Designing a minibinder against a four helix bundle protein

The target is a four helix bundle protein from Robertkochia marina.

Target sequence: MMMTSRISYPQGNRRAQDLPVYKKAVEIFSMSRELVRLATADKNLLDMSLSRERLDRISSSLLSSSIGLAPSIAMVEGSPDPLMRIKSLRFLQQETGKLQRYCEQIDSRLGHSKTFVKRLQNEIVQFRKLQSHWVGRLRELN

Starting binder sequence: MTIEEYKKRLKELKEAYEKNKDKIDQEEYKKKFRELAEFLLKELASGKSPFSSKELKKRIQWLIYMIKSAKLTPELLEPFFFEMEQFFR

All structures and binding effects described here are computed predictions, not measurements.

1. Problem: The binder's Trp62 rests on target Lys87, Ser88 and Phe91, and its Tyr65 on target Met84 and Lys87. What do the binder mutations Trp62Asn and Tyr65Glu do? Solution: They are predicted to weaken binding and are dropped. Asn62 retains only Phe91, and Glu65 only Met84. Lost aromatic packing may matter in this pose, though neither mutation can be blamed alone.

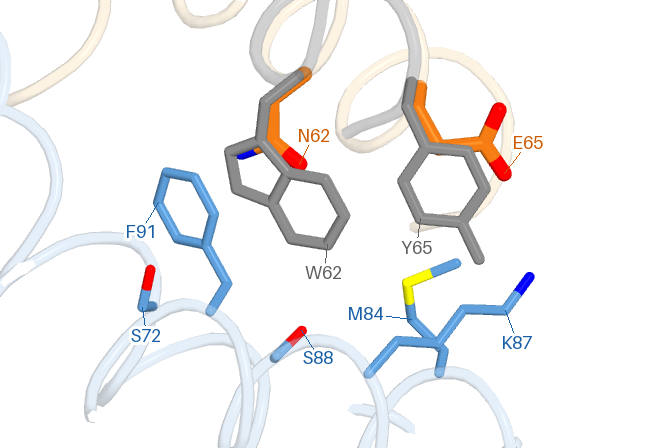
Trp62Asn and Tyr65Glu near target Met84, Lys87 and Phe91, with old side chains gray, new ones orange and target residues blue. Throughout, dashed lines are the polar contacts of just the one model drawn; the text counts only contacts that most of the models share.

2. Problem: Binder Gly47 grazes target Leu50, Arg59 touches target Ser64, and Glu75 hydrogen-bonds to the target backbone at Ala16 and Gln17. What follows from Gly47Val, Arg59Leu and Glu75Val? Solution: The variant is predicted to destabilize the complex greatly, so the starting design stays. No reliable binding pose emerges, leaving no contacts to explain the loss.

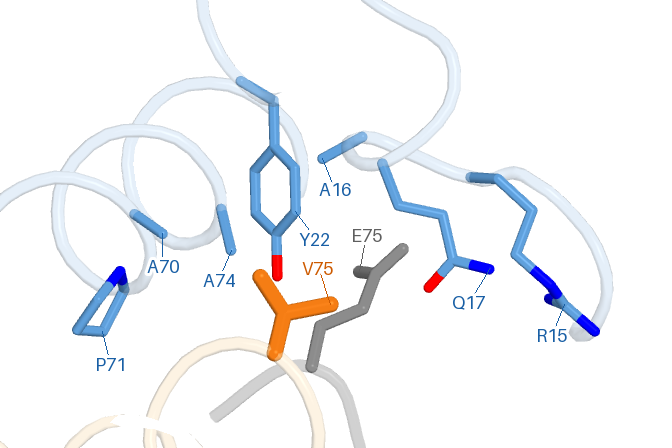
Glu75Val, overlaid on the earlier pose, near target Ala16, Gln17 and Tyr22.

3. Problem: Binder Phe51 lies against target Arg52 and Arg57, and Tyr65 against target Met84 and Lys87. How do Phe51Tyr and Tyr65Glu, both in helix 3, fare? Solution: They are predicted to strengthen binding, giving the best design so far. Tyr51 keeps both arginines and adds target Leu50 and Ser51, while Glu65 retains Met84. Tyrosine's wider reach may help, but its effect is not isolated.

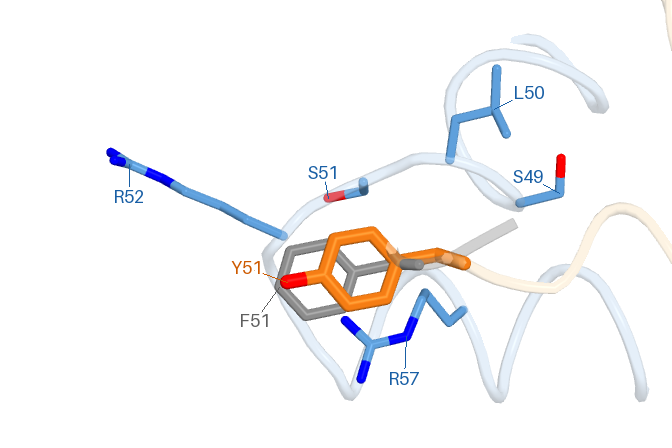
Phe51Tyr beside target Leu50, Ser51, Arg52 and Arg57.

4. Problem: Leu76, in the binder's helix 4, touches target Pro71 and Met75. What does Leu76Phe do? Solution: It is expected to reduce affinity, and leucine stays. The ring keeps Met75 but loses Pro71, suggesting that a branched aliphatic side chain fits this spot better.

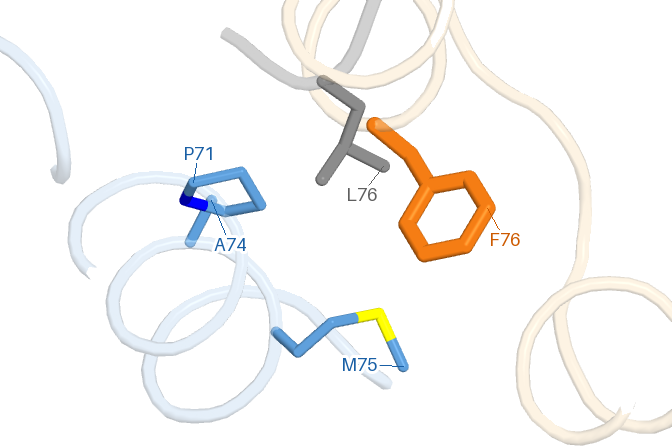
Leu76Phe near target Pro71, Ala74 and Met75.

5. Problem: Binder Glu75 now hydrogen-bonds to target Gln17 and touches target Tyr22. Binder Leu76 and Pro79 share target Pro71, with Leu76 also on target Met75. What about Glu75Gln, Leu76Met and Pro79Met? Solution: This variant is inferior by the score and is discarded. Gln75 loses Gln17 and Met76 only brushes Met75, although Met79 adds target Ala70. The losses plausibly outweigh that gain.

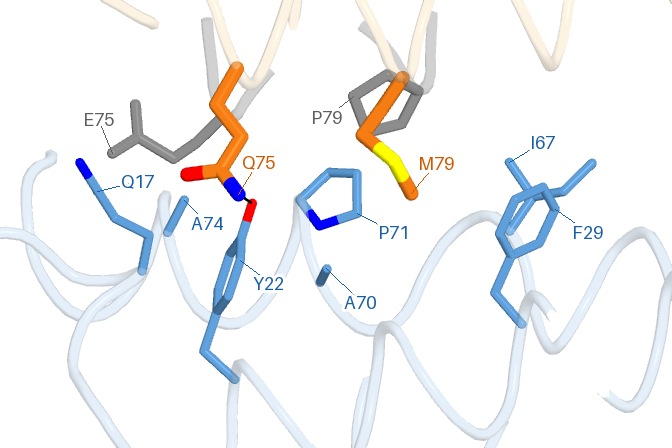
Glu75Gln and Pro79Met near target Gln17, Tyr22, Ala70 and Pro71.

6. Problem: Binder Glu75 meets target Gln17 and Tyr22, while Phe80 skims target Pro71. What happens with Glu75Thr and Phe80Val? Solution: The pair is predicted to impair binding and is not kept. Thr75 still hydrogen-bonds to Gln17 and touches Tyr22, but Val80 makes no lasting contact. Lost charge or shorter reach could be responsible.

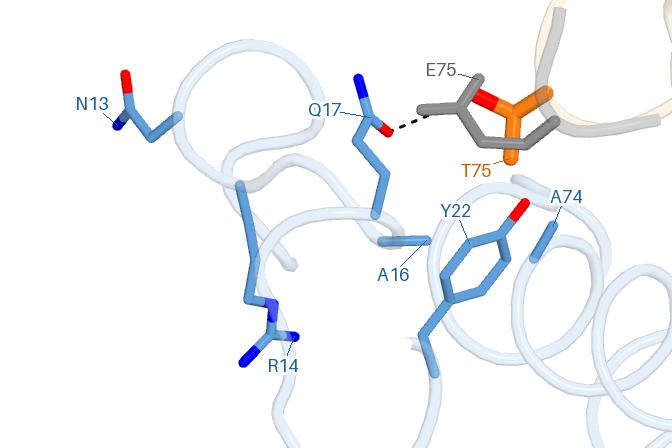
Glu75Thr beside target Gln17 and Tyr22.

7. Problem: Binder Tyr51 covers target Leu50 to Arg52 and Arg57, and Glu75 meets target Gln17 and Tyr22. The binder's terminal Arg89 forms a salt bridge with target Asp42 and hydrogen-bonds along that loop. How do Tyr51Val, Glu75Asn and Arg89Gly perform? Solution: They are predicted to weaken binding and are set aside. Val51 loses its partners, while Asn75 and Gly89 make only glancing contacts. The shortened residues probably fall short of their patches.

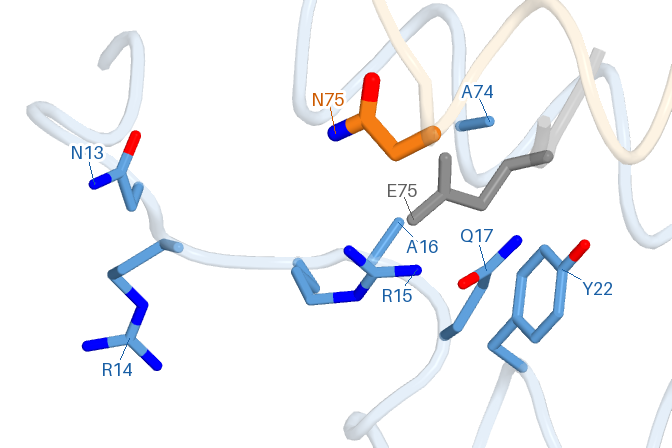
Glu75Asn near target Arg14, Arg15, Ala16 and Gln17.

8. Problem: Ser69, at the end of the binder's helix 3, touches target Met84. What is the effect of Ser69Tyr? Solution: It is expected to reduce affinity sharply, so serine stays. Tyr69 reaches target Gly78, Ser79 and Pro80, the pose shifts, and binder Glu55 loses its salt bridge to target Lys98. The ring may be too bulky to fit without displacing the binder.

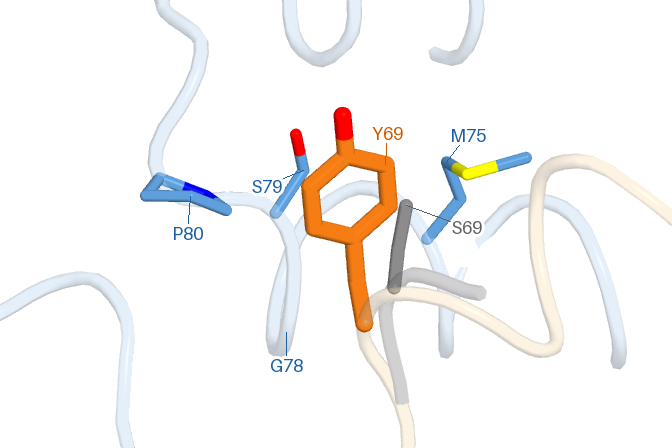
Ser69Tyr near target Gly78, Ser79 and Pro80, with the old binder overlaid on the new pose.

9. Problem: Binder Tyr51 lies on the patch around target Arg52, Glu75 meets target Gln17 and Tyr22, and binder loop residue Lys71 has no stable partner. What do Tyr51Glu, Lys71Pro and Glu75Arg bring? Solution: The variant is far inferior by the score and is dropped. Pro71 gains target Pro80, but Glu51 disengages and Arg75 only grazes target Arg15 and Gln17. Loosening two separate patches is a likely cause.

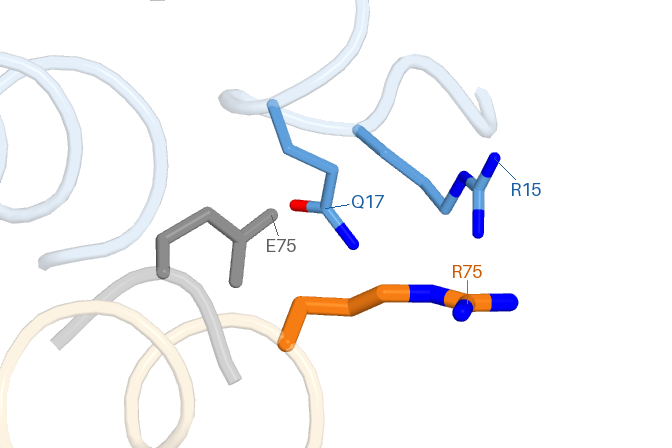
Glu75Arg near target Arg15 and Gln17, with the old binder overlaid on the new pose.

10. Problem: Binder Tyr51 occupies that same patch, Trp62 spans target Met84, Lys87, Ser88 and Phe91, and Glu83 touches target Ile67. What results from Tyr51Phe, Trp62Phe and Glu83Lys? Solution: Predicted binding is about the same, and the best design so far stands. Phe51 retains target Leu50 and Arg57, while Phe62 and Lys83 keep their predecessors' partners. Preserved packing may explain why even a charge reversal is tolerated.

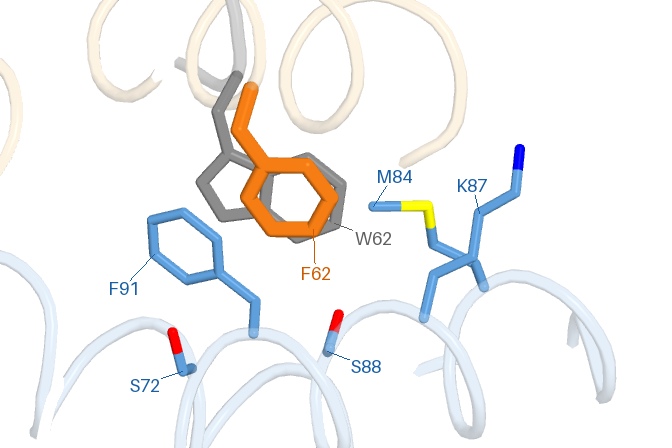
Trp62Phe against target Met84, Lys87, Ser88 and Phe91.

11. Problem: Pro79, within the binder's helix 4, touches only target Pro71. What does Pro79Ile do? Solution: It is predicted to stabilize the complex and is carried forward. Ile79 keeps Pro71 and adds target Phe29 and Ile67. The binder settles into a different pose, bringing its Leu56 onto target Leu46 and its Trp62 onto target Met75. Isoleucine probably fills the hydrophobic surface better, and removing proline may also favor the helix.

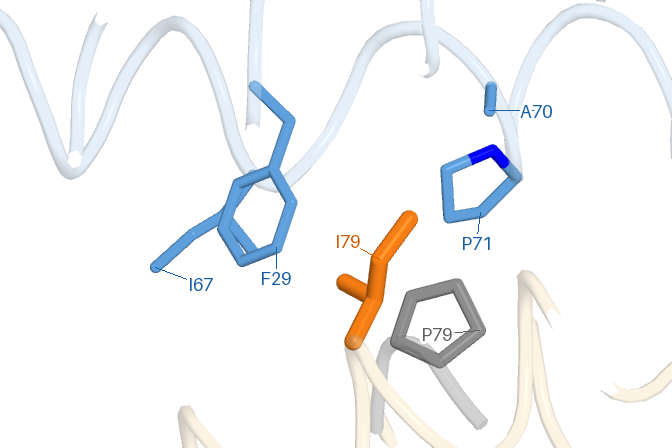
Pro79Ile among target Phe29, Ile67 and Pro71.

12. Problem: Binder Ser53 now has no persistent contact, Phe80 touches target Pro71, and Glu83 touches target Ile67. How do Ser53Val, Phe80His and Glu83His fare? Solution: Together they are expected to enhance affinity, and all three join the best design so far. The histidines keep the old partners, Val53 reaches target Leu50, and binder Ser52 hydrogen-bonds to the backbone of target Ser49. The new nonpolar contact may contribute, though the credit cannot be divided.

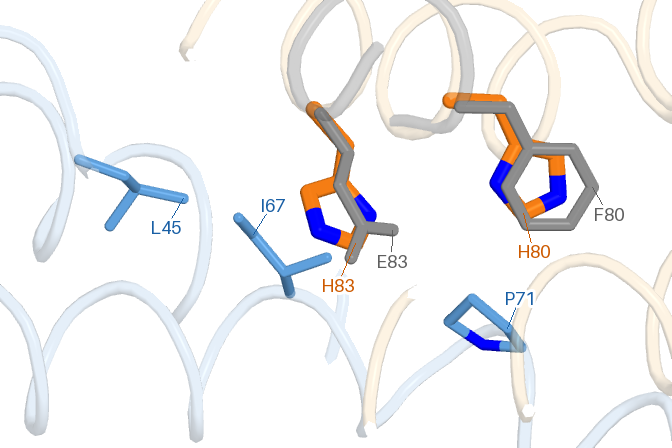
Glu83His and Phe80His near target Leu45, Ile67 and Pro71.

13. Problem: Binder Glu75 now hydrogen-bonds to target Tyr22 and leans on target Val26. What happens with Glu75Gly? Solution: This mutation is predicted to impair binding, so glutamate stays. Gly75 holds neither partner, and binder Thr73 also loses its hydrogen bond to Tyr22. Glutamate appears to anchor this region, and glycine may additionally loosen the helix.

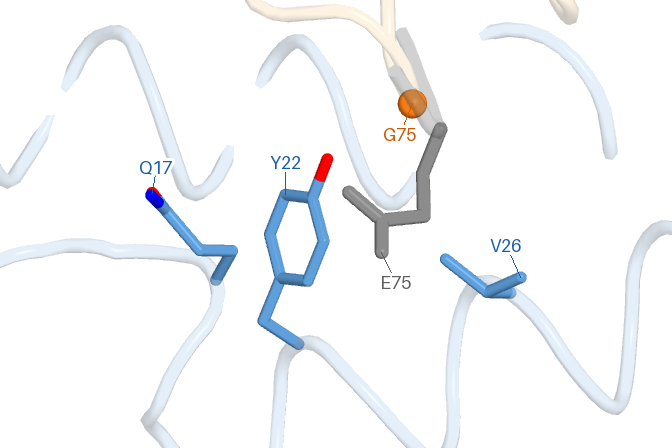
Glu75Gly near target Gln17, Tyr22 and Val26.

14. Problem: Binder Glu75 meets target Tyr22 and Val26, Phe82 nestles among target Phe29, Arg33, Leu63 and Ile67, and binder His83 shares Ile67. What follows from Glu75Arg, Phe82Thr and His83Tyr? Solution: They are predicted to weaken binding greatly and are discarded. Arg75 lacks the hydrogen bond to Tyr22, and Thr82 loses Leu63 and Ile67. Tyr83 adds target Leu45 and a hydrogen bond to target Ser64, apparently too little to compensate.

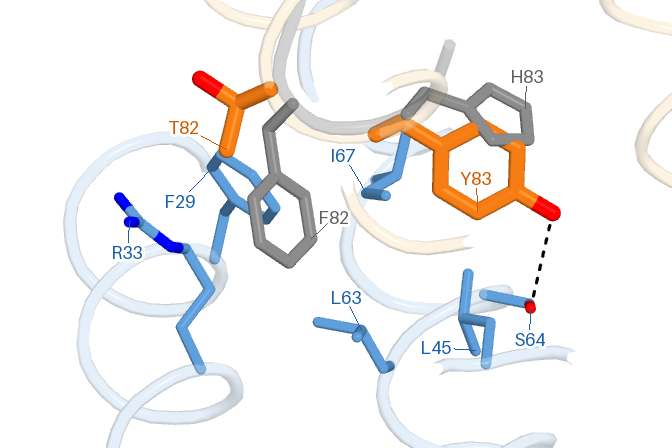
Phe82Thr and His83Tyr near target Phe29, Leu63, Ser64 and Ile67.

15. Problem: Binder Arg59 touches target Ser64 and pairs with target Glu95, close to the target's like-charged Lys98. Binder Met66 lies on target Pro71 and Met75, and binder Ser69 shares Met75. What about Arg59His, Met66Lys and Ser69Gly? Solution: Expected affinity hardly changes, and the variant is not adopted. His59 hydrogen-bonds to Glu95, Lys66 trades Met75 for target Phe91 and the backbone of target Gly68, and Gly69 makes only faint contact. Gains and losses may cancel.

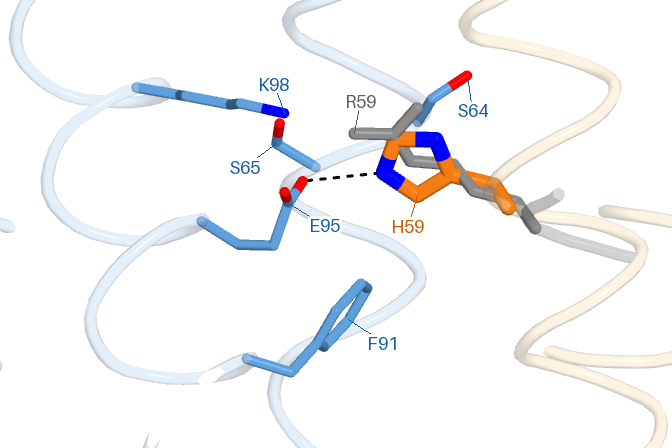
Arg59His near target Ser64, Glu95 and Lys98.

16. Problem: Binder Trp62 spans target Met75, Met84, Lys87, Ser88 and Phe91, Met66 touches target Pro71 and Met75, and Phe87 brushes target Asn44 and Leu46. What do Trp62Asn, Met66Lys and Phe87Tyr do? Solution: The variant is about level by the score and is not kept. Asn62 only skims Phe91, Lys66 lies against target Pro71, Ser72 and Phe91, and Tyr87 remains peripheral. The contacts do not explain why losing so much packing costs so little.

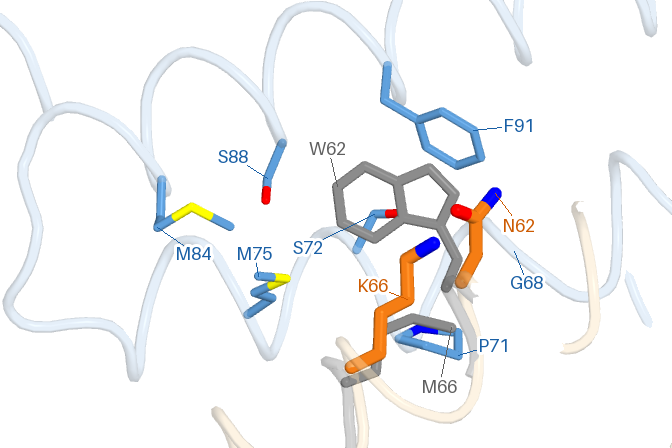
Met66Lys and Trp62Asn near target Pro71, Ser72, Met75 and Phe91.

17. Problem: Binder Lys21 has no regular target partner, Arg59 pairs with target Glu95, and Trp62 covers the patch around target Phe91. How do Lys21Pro, Arg59His and Trp62Asn perform? Solution: Predicted binding is essentially unchanged, and the best design so far remains. Pro21 stays unengaged, His59 hydrogen-bonds to Glu95, and Asn62 keeps only Phe91. Tryptophan thus seems dispensable in this pose, at least alongside these mutations.

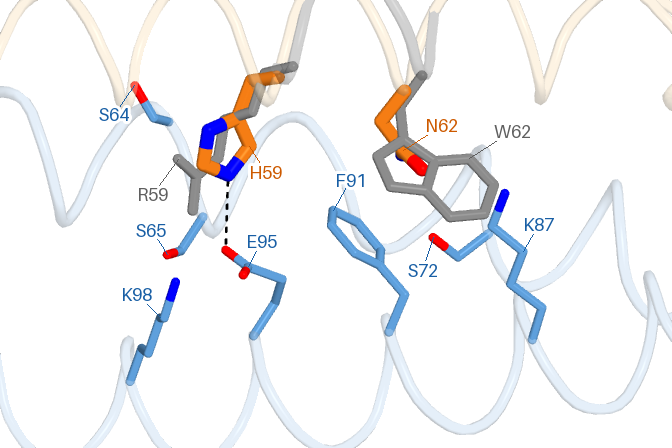
Arg59His and Trp62Asn near target Ser64, Phe91 and Glu95.

18. Problem: Binder Arg59 pairs with target Glu95, Ser69 touches target Met75, and Gln86 hydrogen-bonds to the target backbone at Leu45 and Leu46. What results from Arg59Asn, Ser69His and Gln86Phe? Solution: They are predicted to destabilize the complex and are dropped. Asn59 loses the salt bridge, and His69 adds target Met84. Phe86 gains target Lys43, Met48 and Leu63, but of its hydrogen bonds only the main-chain link to Leu45 survives. The extra packing may not repay the lost polar interactions.

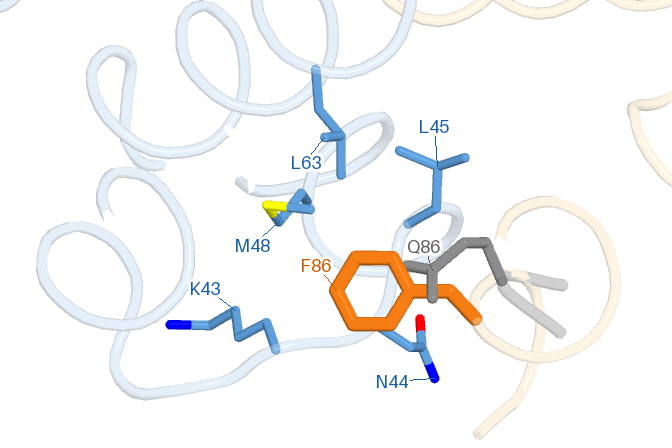
Gln86Phe among target Lys43, Asn44, Leu45, Met48 and Leu63.

The best design overall is variant 12, which carries Phe51Tyr, Ser53Val, Tyr65Glu, Pro79Ile, Phe80His and Glu83His. It is predicted to bind far more strongly than the starting design, with a confidently modelled interface.

Final binder sequence: MTIEEYKKRLKELKEAYEKNKDKIDQEEYKKKFRELAEFLLKELASGKSPYSVKELKKRIQWLIEMIKSAKLTPELLEIHFFHMEQFFR

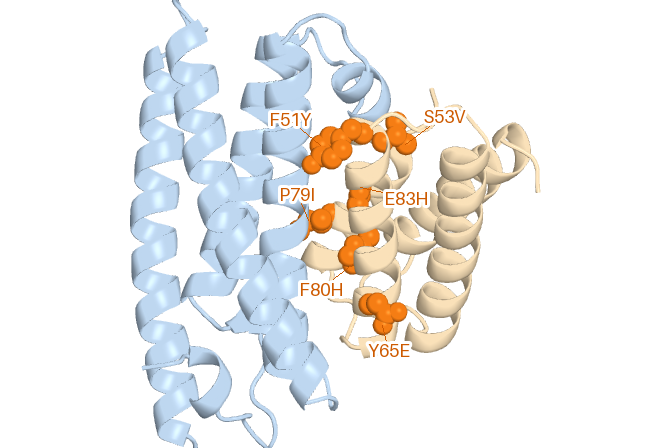
The final complex, with the target pale blue, the binder pale orange and side chains that differ from the start as orange spheres.

What does this target want from a binder? The predictions favor hydrophobic side chains along helix 4: Leu76, Ile79 and Phe82 cover target Phe29, Leu63, Ile67 and Pro71, and Pro79Ile is the only improvement traced to a single mutation. They also favor glutamate at binder position 75, hydrogen-bonded to target Tyr22. Every variant replacing it fares worse, although only glycine is tested alone.

With less certainty, the predictions favor binder Val53 against target Leu50, binder Gln86 bonding to the target backbone at Leu45 and Leu46, and arginine or histidine at binder position 59 facing target Glu95. Binder Trp62 packs broadly, yet appears replaceable in the final pose. The changes to avoid in the binder are phenylalanine at 76, tyrosine at 69 and, probably, a small polar residue at 82.